# A helical minibinder against an ArsR-type helix-turn-helix protein

The surface covered by the binder was a largely hydrophobic stretch of helices, edged by charged side chains and a short loop. It belonged to the target, an HTH arsR-type domain-containing protein from Alphaproteobacteria, and the binder was a minibinder of 80 residues.

Target sequence: MNASAAAKVFAELGNETRLAVLLLLIRSGKEGLSIADIQSHLEIPLSTLSFHIQALAGADLIERERHGRMVMCRPNFDVLNEAVTYLKRECCVGVPARRRQAAE

Starting binder sequence: SKFERRLKRNAKRLKALKKKYARKNPGGSSNKAAEIIFKLVESLIEDAMKAVENGEEYAYEDELLDSIDLLLDVLAEMIQ

This is the structural model for those sequences.
Amino acid sequence: MNASAAAKVFAELGNETRLAVLLLLIRSGKEGLSIADIQSHLEIPLSTLSFHIQALAGADLIERERHGRMVMCRPNFDVLNEAVTYLKRECCVGVPARRRQAAE
Amino acid sequence: SKFERRLKRNAKRLKALKKKYARKNPGGSSNKAAEIIFKLVESLIEDAMKAVENGEEYAYEDELLDSIDLLLDVLAEMIQ
Repeated sequence: MNASAAAKVFAELGNETRLAVLLLLIRSGKEGLSIADIQSHLEIPLSTLSFHIQALAGADLIERERHGRMVMCRPNFDVLNEAVTYLKRECCVGVPARRRQAAE
Repeated sequence: SKFERRLKRNAKRLKALKKKYARKNPGGSSNKAAEIIFKLVESLIEDAMKAVENGEEYAYEDELLDSIDLLLDVLAEMIQ
């Protein structure tokens, strides 16, 4: 993952609605949710939701899969973890933080 | 459960990191990346704790815990 891709992930996560969408998907199970299900839970206009879904998909934070006429959305933990790993690497400073703390 | 115990441990670690961050940034948000990560971890833990309280299964337990651990490590490095 490059700097541009990582920056996009964190920019998209800085929005409360997009974060709420992601959390809902994480809770929903591995089959995911349709866009209609997401809208029903969040109670926001479809155009607003569609904008945020496109933004999340643009950062690869969610995966979309067509099942007939429905689009199922799922969270992409691999992308989230890659972006966080990139950020940790680019902090470049702290030497000691890699050690696990002892219990207590 | 193991999930619940790790979530509680992570919540404690987050609380300590928030205190340290507040001491180092008394005037507000000077580090937007740290604040986004704090909000994300906070939301992940709160949502998962609600599922535990309600006796609900959480589909992504291992993935969630791994992501939270990594995010907390990043926060710890950022505010040193």

At the start, the binder's helix 2 ran along the target's Phe10, Leu13, Leu19 and Leu23 to Arg27. The following binder loop covered the target's Ile26, Gly29 and Lys30, and helix 3 followed the target helix bearing Phe77, Asn81, Val84, Leu87 and Lys88.

Nothing was measured experimentally: all structures and binding effects were computational predictions. Each variant carried one or more replacements in the binder and was compared with the template, the best design up to that point.

## The binder's loop and its flanking helices

The first variant combined isoleucine 37 to leucine with glutamate 63 to leucine, and predicted affinity decreased sharply. In the template, Ile37 lay against the target's Phe10, while Glu63 touched the target's Phe77 and formed a salt bridge with its Lys30. The variant could not be placed reliably on the target. Leucine cannot pair with a lysine's charge, so the salt bridge was a plausible casualty, but the two replacements were not separated.

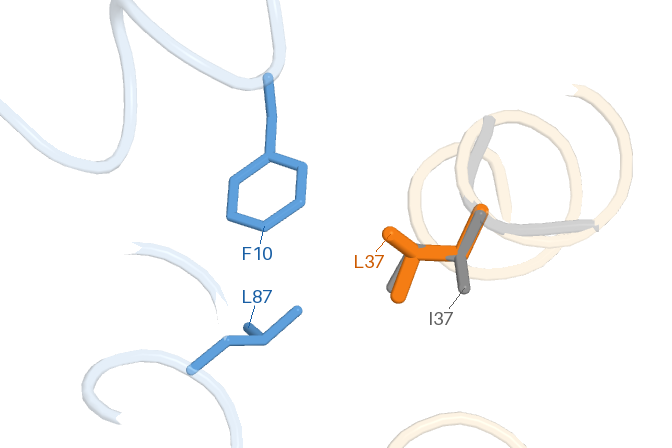
Isoleucine 37 to leucine near the target's Phe10 and Leu87, overlaid on the template's pose, with the old side chain gray, the new one orange and target residues blue. Each close-up shows one of several predicted models, with close polar atoms joined by dashes; the description keeps to bonds found in a majority of the models.

Alanine 59 to glutamine, on its own, gave a poorer predicted binder. Ala59 sat in the binder's loop against the target's Gly29. No dependable pose emerged, but a methyl group can nestle close to a glycine's backbone, and a longer, polar side chain may have fitted less easily.

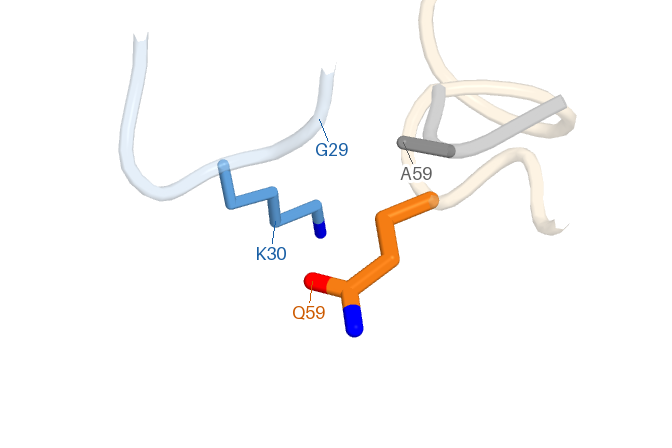
Alanine 59 to glutamine beside the target's Gly29 and Lys30, overlaid on the template's pose.

Pairing alanine 59 to threonine with leucine 64 to asparagine was predicted to diminish binding greatly. Leu64, on helix 3, had only grazed the target's Phe77, and the variant's position was uncertain. A branched side chain might have crowded the target's Gly29, or asparagine, a poor helix former, might have unsettled the binder itself.

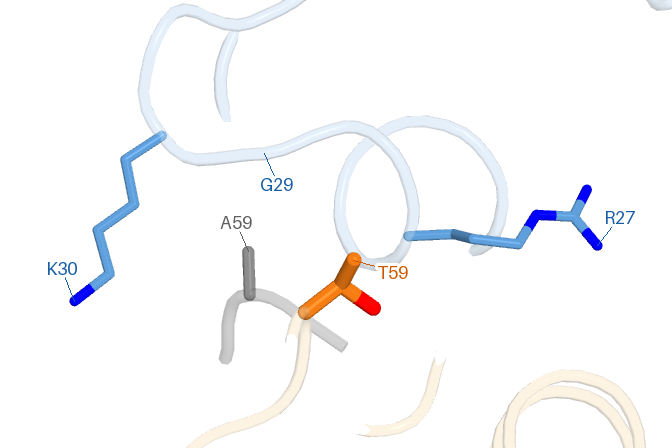
Alanine 59 to threonine near the target's Arg27, Gly29 and Lys30, overlaid on the template's pose.

## The faces of helices 2 and 3

A variant with lysine 39 to glutamine, glutamate 63 to aspartate, leucine 64 to phenylalanine and leucine 70 to valine underperformed badly in silico. Lys39 had formed a salt bridge with the target's Glu16 and rested on its Leu19, while Leu70 had covered its Asn81 and Val84. The replacements removed a charge, shortened the partner of the target's Lys30 and reshaped two hydrophobic positions. Without a trustworthy pose, none could be singled out.

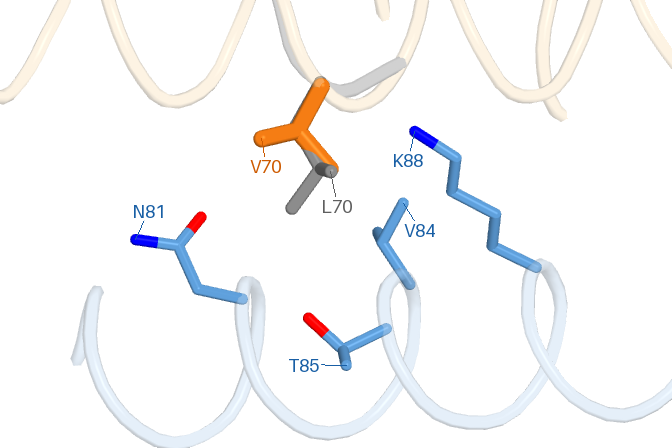
Leucine 70 to valine near the target's Asn81, Val84, Thr85 and Lys88, overlaid on the template's pose.

With isoleucine 37 to tyrosine, valine 74 to tyrosine, glutamate 77 to tryptophan and glutamine 80 to methionine, the binder was predicted to bind worse. Val74 had fitted against the target's Val84, Leu87 and Lys88. Binder Glu77 had barely reached the target's Cys91, and Gln80 had no regular partner. The new pose was unresolved, though aromatic rings at 37 and 74 may have been too bulky for sites that had held aliphatic side chains.

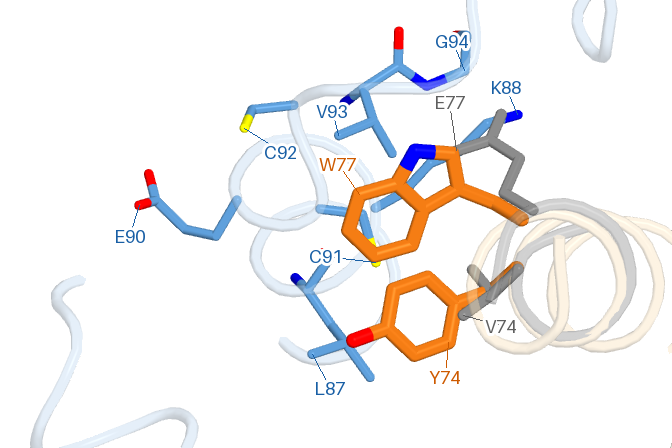
Valine 74 to tyrosine and glutamate 77 to tryptophan near the target's Leu87, Lys88, Cys91 and Cys92, overlaid on the template's pose.

Lysine 39 to tyrosine together with tyrosine 58 to tryptophan lowered predicted affinity. The first replacement removed the charge facing the target's Glu16, and the second enlarged a loop residue lying on its Ile26 and Arg27. The modelled arrangement was too uncertain to show which mattered.

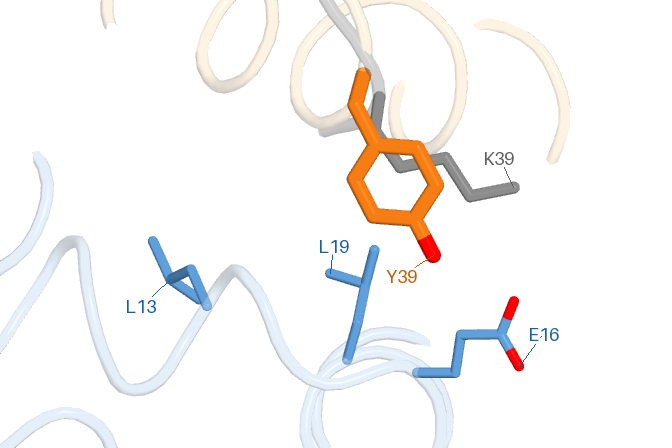
Lysine 39 to tyrosine beside the target's Leu13, Glu16 and Leu19.

Leucine 70 to glutamate alone underperformed in silico. Leu70 had lain across the target's Asn81 and Val84, and the variant had no well-defined contacts to compare. A carboxylate is costly to strip of water against a valine, which suggested a preference for hydrophobic cover here.

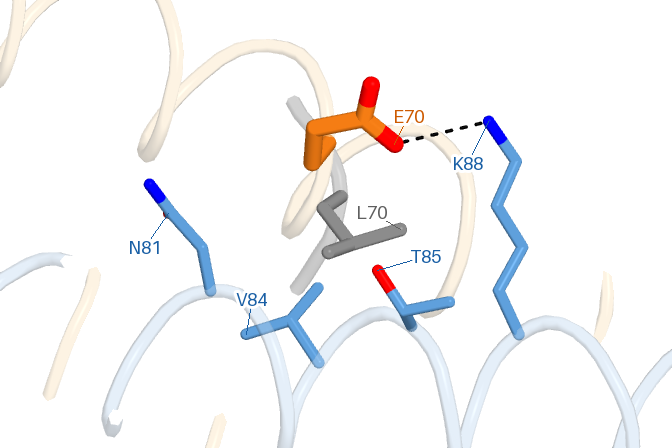
Leucine 70 to glutamate near the target's Asn81, Val84, Thr85 and Lys88.

Glutamate 63 to glutamine with serine 67 to histidine made a much poorer predicted binder. Ser67 had touched the target's Phe77 and hydrogen-bonded to its Asn81. No convincing pose was found. Neutralizing the partner of the target's Lys30 could have been responsible, as could putting a polar ring in the serine's place.

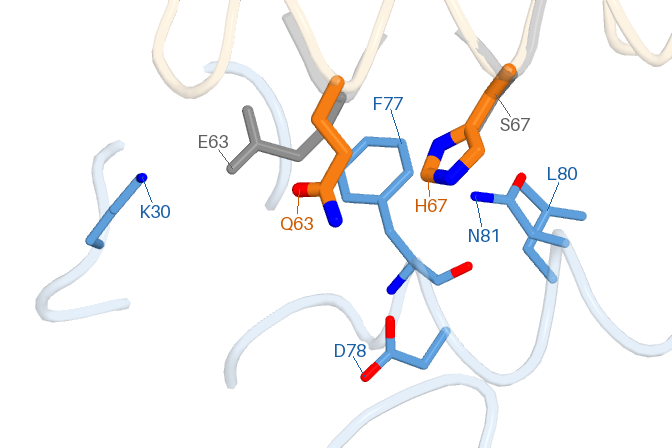
Serine 67 to histidine and glutamate 63 to glutamine near the target's Lys30, Phe77, Leu80 and Asn81, overlaid on the template's pose.

When lysine 39 to glutamine was made by itself, predicted affinity fell steeply. The binder again lacked a reliable placement. Glutamine could neither form the salt bridge with the target's Glu16 nor offer as long an aliphatic stem to its Leu19, and either loss may have counted. The starting design remained the template.

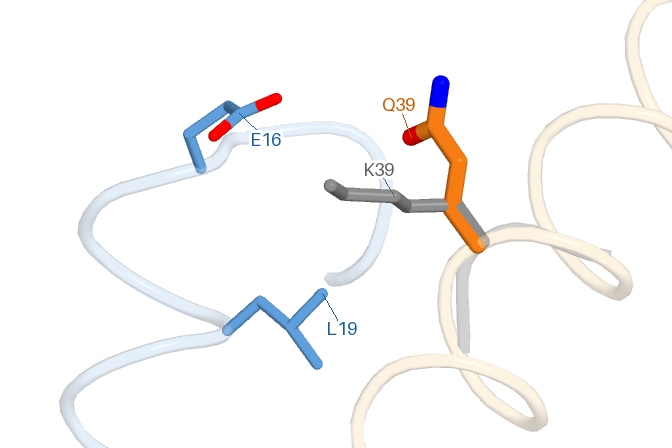
Lysine 39 to glutamine beside the target's Glu16 and Leu19, overlaid on the template's pose.

## Around the target's Phe77 to Cys92 stretch

Alanine 33 to isoleucine combined with glutamate 77 to methionine was predicted to boost binding greatly. Ala33 had made no consistent contact, whereas Ile33 reached the target's Leu87. Where Glu77 had only brushed the target's Cys91, Met77 lay against Lys88, Cys91 and Cys92, and the binder's unchanged Met78 also met Cys91. Both replacements appeared to extend hydrophobic packing at this end of the site, so the credit belonged to the pair. This variant became the template.

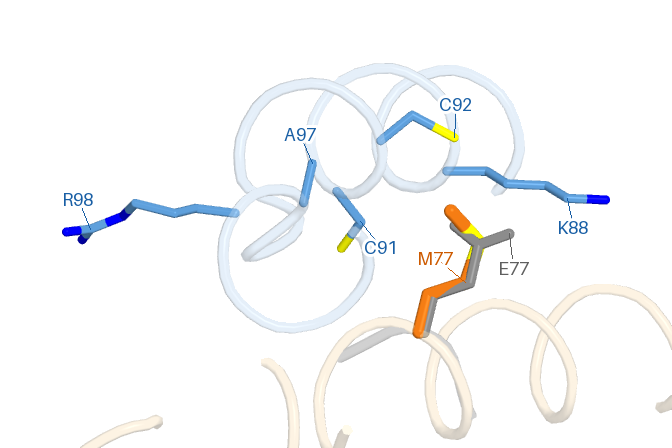
Glutamate 77 to methionine near the target's Lys88, Cys91 and Cys92.

Serine 67 to leucine then gave a better predicted binder. The hydrogen bond to the target's Asn81 disappeared, but Leu67 kept the contact with its Phe77 and also reached its Leu80. Nonpolar packing seemed to be worth more here than the hydrogen bond, and a leucine could supply it more readily than the polar histidine tried earlier. Leu67 was carried forward.

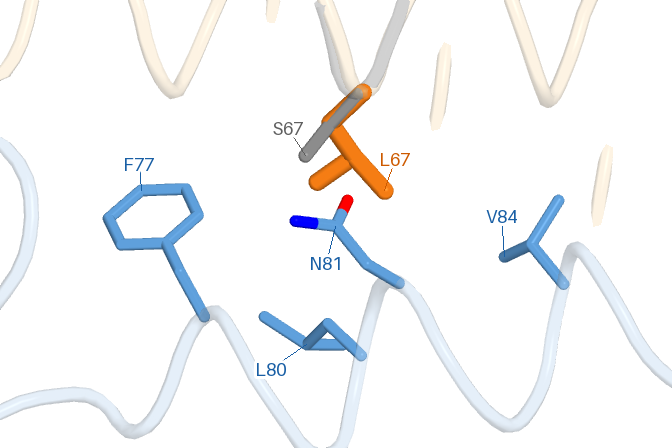
Serine 67 to leucine among the target's Phe77, Leu80, Asn81 and Val84.

The combination of aspartate 47 to tyrosine, alanine 59 to aspartate and methionine 77 to leucine was predicted to bind far worse. Tyr47 touched the target's Leu23 and Arg27 but gave up the aspartate's salt bridge to Arg27. Asp59 stayed on the target's Gly29 and added contact with Lys30, including a hydrogen bond to its backbone. Leu77 kept the target's Cys92 but lost Lys88. The new contacts evidently did not compensate, although the cost could not be assigned to one replacement.

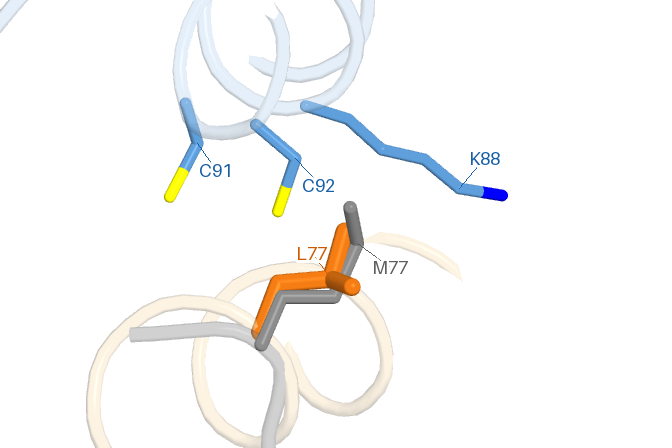
Methionine 77 to leucine beside the target's Lys88, Cys91 and Cys92.

## Along helix 2 and into the loop

Lysine 39 to phenylalanine, alanine 59 to threonine and leucine 71 to isoleucine together caused a large decrease in predicted affinity. In the template these positions had met the target's Leu19, Gly29 and Val84, respectively, and the variant had no dependable pose. Lys39 no longer showed its salt bridge to the target's Glu16 in this template, so loss of that pairing was not a ready explanation.

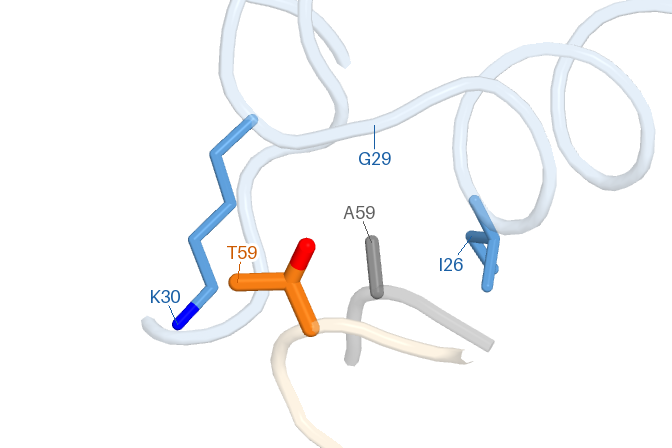
Alanine 59 to threonine near the target's Ile26, Gly29 and Lys30, overlaid on the template's pose.

A variant carrying isoleucine 37 to leucine, lysine 50 to glutamate and aspartate 73 to glutamate outperformed the template in silico. Leu37 touched the target's Phe10 and Leu87, just as Ile37 had by then. Lys50 had lacked a steady partner, but Glu50 lay against the target's Arg27 and formed a salt bridge with it. Glu73 kept the salt bridge to the target's Lys88 and added packing against it, while binder Val74 traded the target's Leu87 for Val84.

Better pairing with the basic residues was a reasonable, though unisolated, explanation, and all three replacements were kept. Leucine's acceptance at 37 also cast more suspicion on the loss of Glu63 in the first variant.

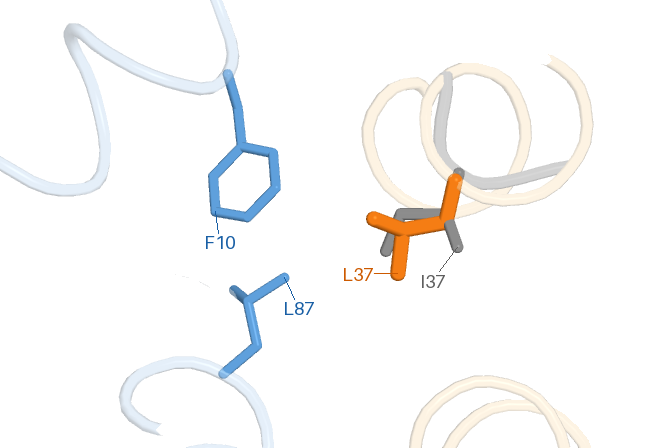
Isoleucine 37 to leucine beside the target's Phe10 and Leu87.

Isoleucine 36 to leucine left predicted affinity essentially unchanged. Ile36 had touched the target's Phe10, Leu13 and Gly14, and Leu36 retained only Phe10. The contacts did not explain why that loss cost so little. The template kept its isoleucine.

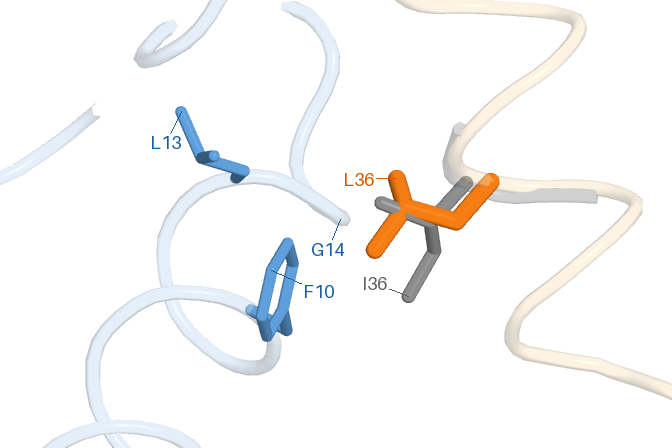
Isoleucine 36 to leucine near the target's Phe10, Leu13 and Gly14.

Lysine 39 to leucine, glutamate 56 to glutamine, alanine 59 to leucine and tyrosine 60 to alanine, made together, were predicted to diminish binding severely. Tyr60 had spanned the target's Ile26, Gly29, Lys30, Pro75 and Phe77, and Ala60 held on to none of them. Gln56 lost the glutamate's salt bridge to the target's Arg27, Leu59 left Gly29 and merely skimmed Lys30, and Leu39 stayed on Leu19.

Elsewhere, binder Glu50 parted from the target's Arg27 and Ile36 from its Phe10, although Leu44 gained contact with its Ile26. The loop seemed to have lost its grip, with the missing tyrosine ring a likely but unproven contributor.

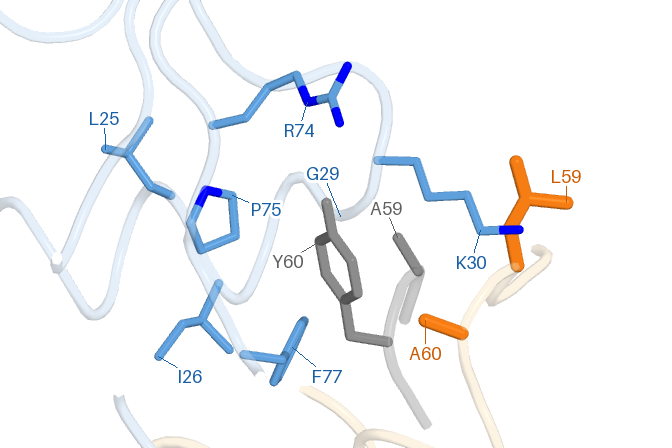
Tyrosine 60 to alanine and alanine 59 to leucine near the target's Ile26, Gly29, Lys30, Pro75 and Phe77.

Lysine 32 to proline made no appreciable difference to predicted binding and was not retained. Neither side chain engaged the target consistently. The position lay near the start of helix 2, where proline is usually easier to accommodate than in mid-helix.

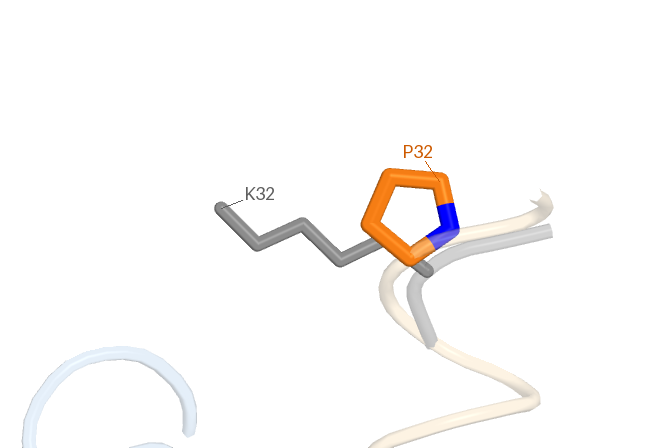
Lysine 32 to proline, with no target residue close enough to be drawn.

With leucine 40 to phenylalanine, valine 41 to alanine, aspartate 47 to threonine and tyrosine 58 to methionine, predicted affinity increased. Leu40 had only just reached the target's Leu13 and Leu19, whereas Phe40 settled among Leu13, Leu19, Leu22 and Leu80. Position 41 had no regular target contact before or after. Thr47 still touched the target's Arg27 without the salt bridge, and Met58 preserved the tyrosine's contacts with Ile26 and Arg27. Binder Ala59 gained the target's Lys30, and Tyr60 lost its Gly29.

Filling the leucine-lined hollow was the most evident change, though it was never tested alone. The charge at 47 may have been dispensable because binder Glu50 and Glu56 both paired with Arg27. All four replacements were carried forward.

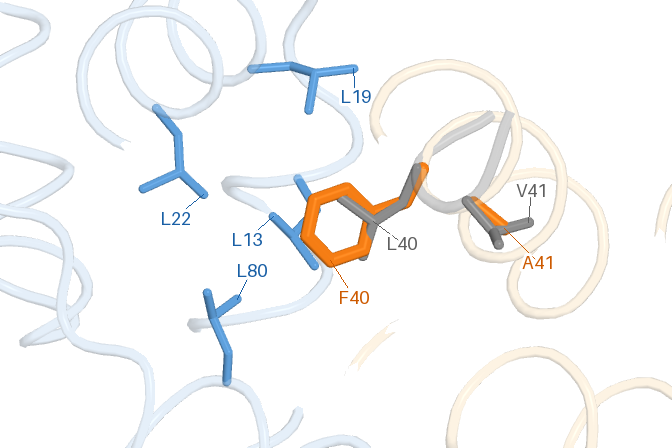
Leucine 40 to phenylalanine and valine 41 to alanine, with the target's Leu13, Leu19, Leu22 and Leu80.

## What the target wants from a binder

That variant was the best of the run, a far better predicted binder than the starting design, and its interface was modelled with confidence.

Final binder sequence: SKFERRLKRNAKRLKALKKKYARKNPGGSSNKIAEILFKFAESLIETAMEAVENGEEMAYEDELLDLIDLLLEVLAMMIQ

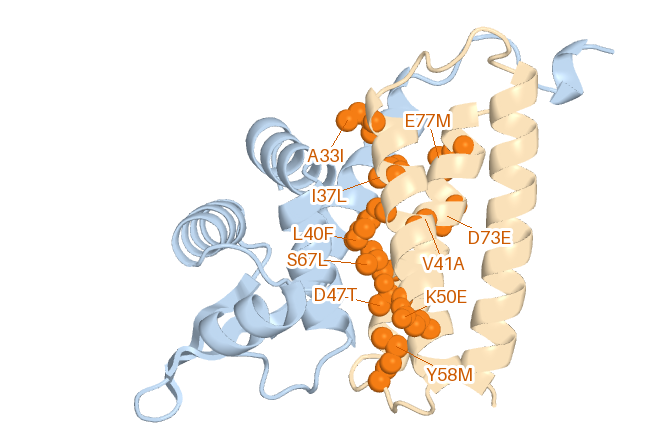
The whole final complex, with the target pale blue, the binder pale orange and the side chains that differ from the start as orange spheres.

The predictions favored broad hydrophobic cover. On helix 2, that meant aliphatic side chains at 33, 36 and 37 over the target's Phe10 and Leu87, phenylalanine at 40 in the hollow between its leucines, and Leu44 on its Leu23. On helix 3, it meant leucine at 67 against the target's Phe77 and Leu80, Leu70, Leu71 and Val74 around its Val84, and flexible Met77 reaching its Lys88 and Cys91. Of the retained replacements, only leucine at 67 was shown to help on its own.

At the rim, the favored designs met the target's basic residues with glutamates: binder positions 50 and 56 for Arg27, 63 for Lys30 and 73 for Lys88. Their loop kept a small Ala59 against the target's Gly29 and an aromatic Tyr60 spanning its Ile26, Pro75 and Phe77.

The predictions argued most directly against glutamine at binder positions 39 or 59 and glutamate at 70. Every variant that replaced Lys39, Ala59, Tyr60 or Glu63 underperformed in silico, mostly alongside other replacements, so the cautious course they favored was to keep those residues and add nonpolar contact where the target was still loosely covered.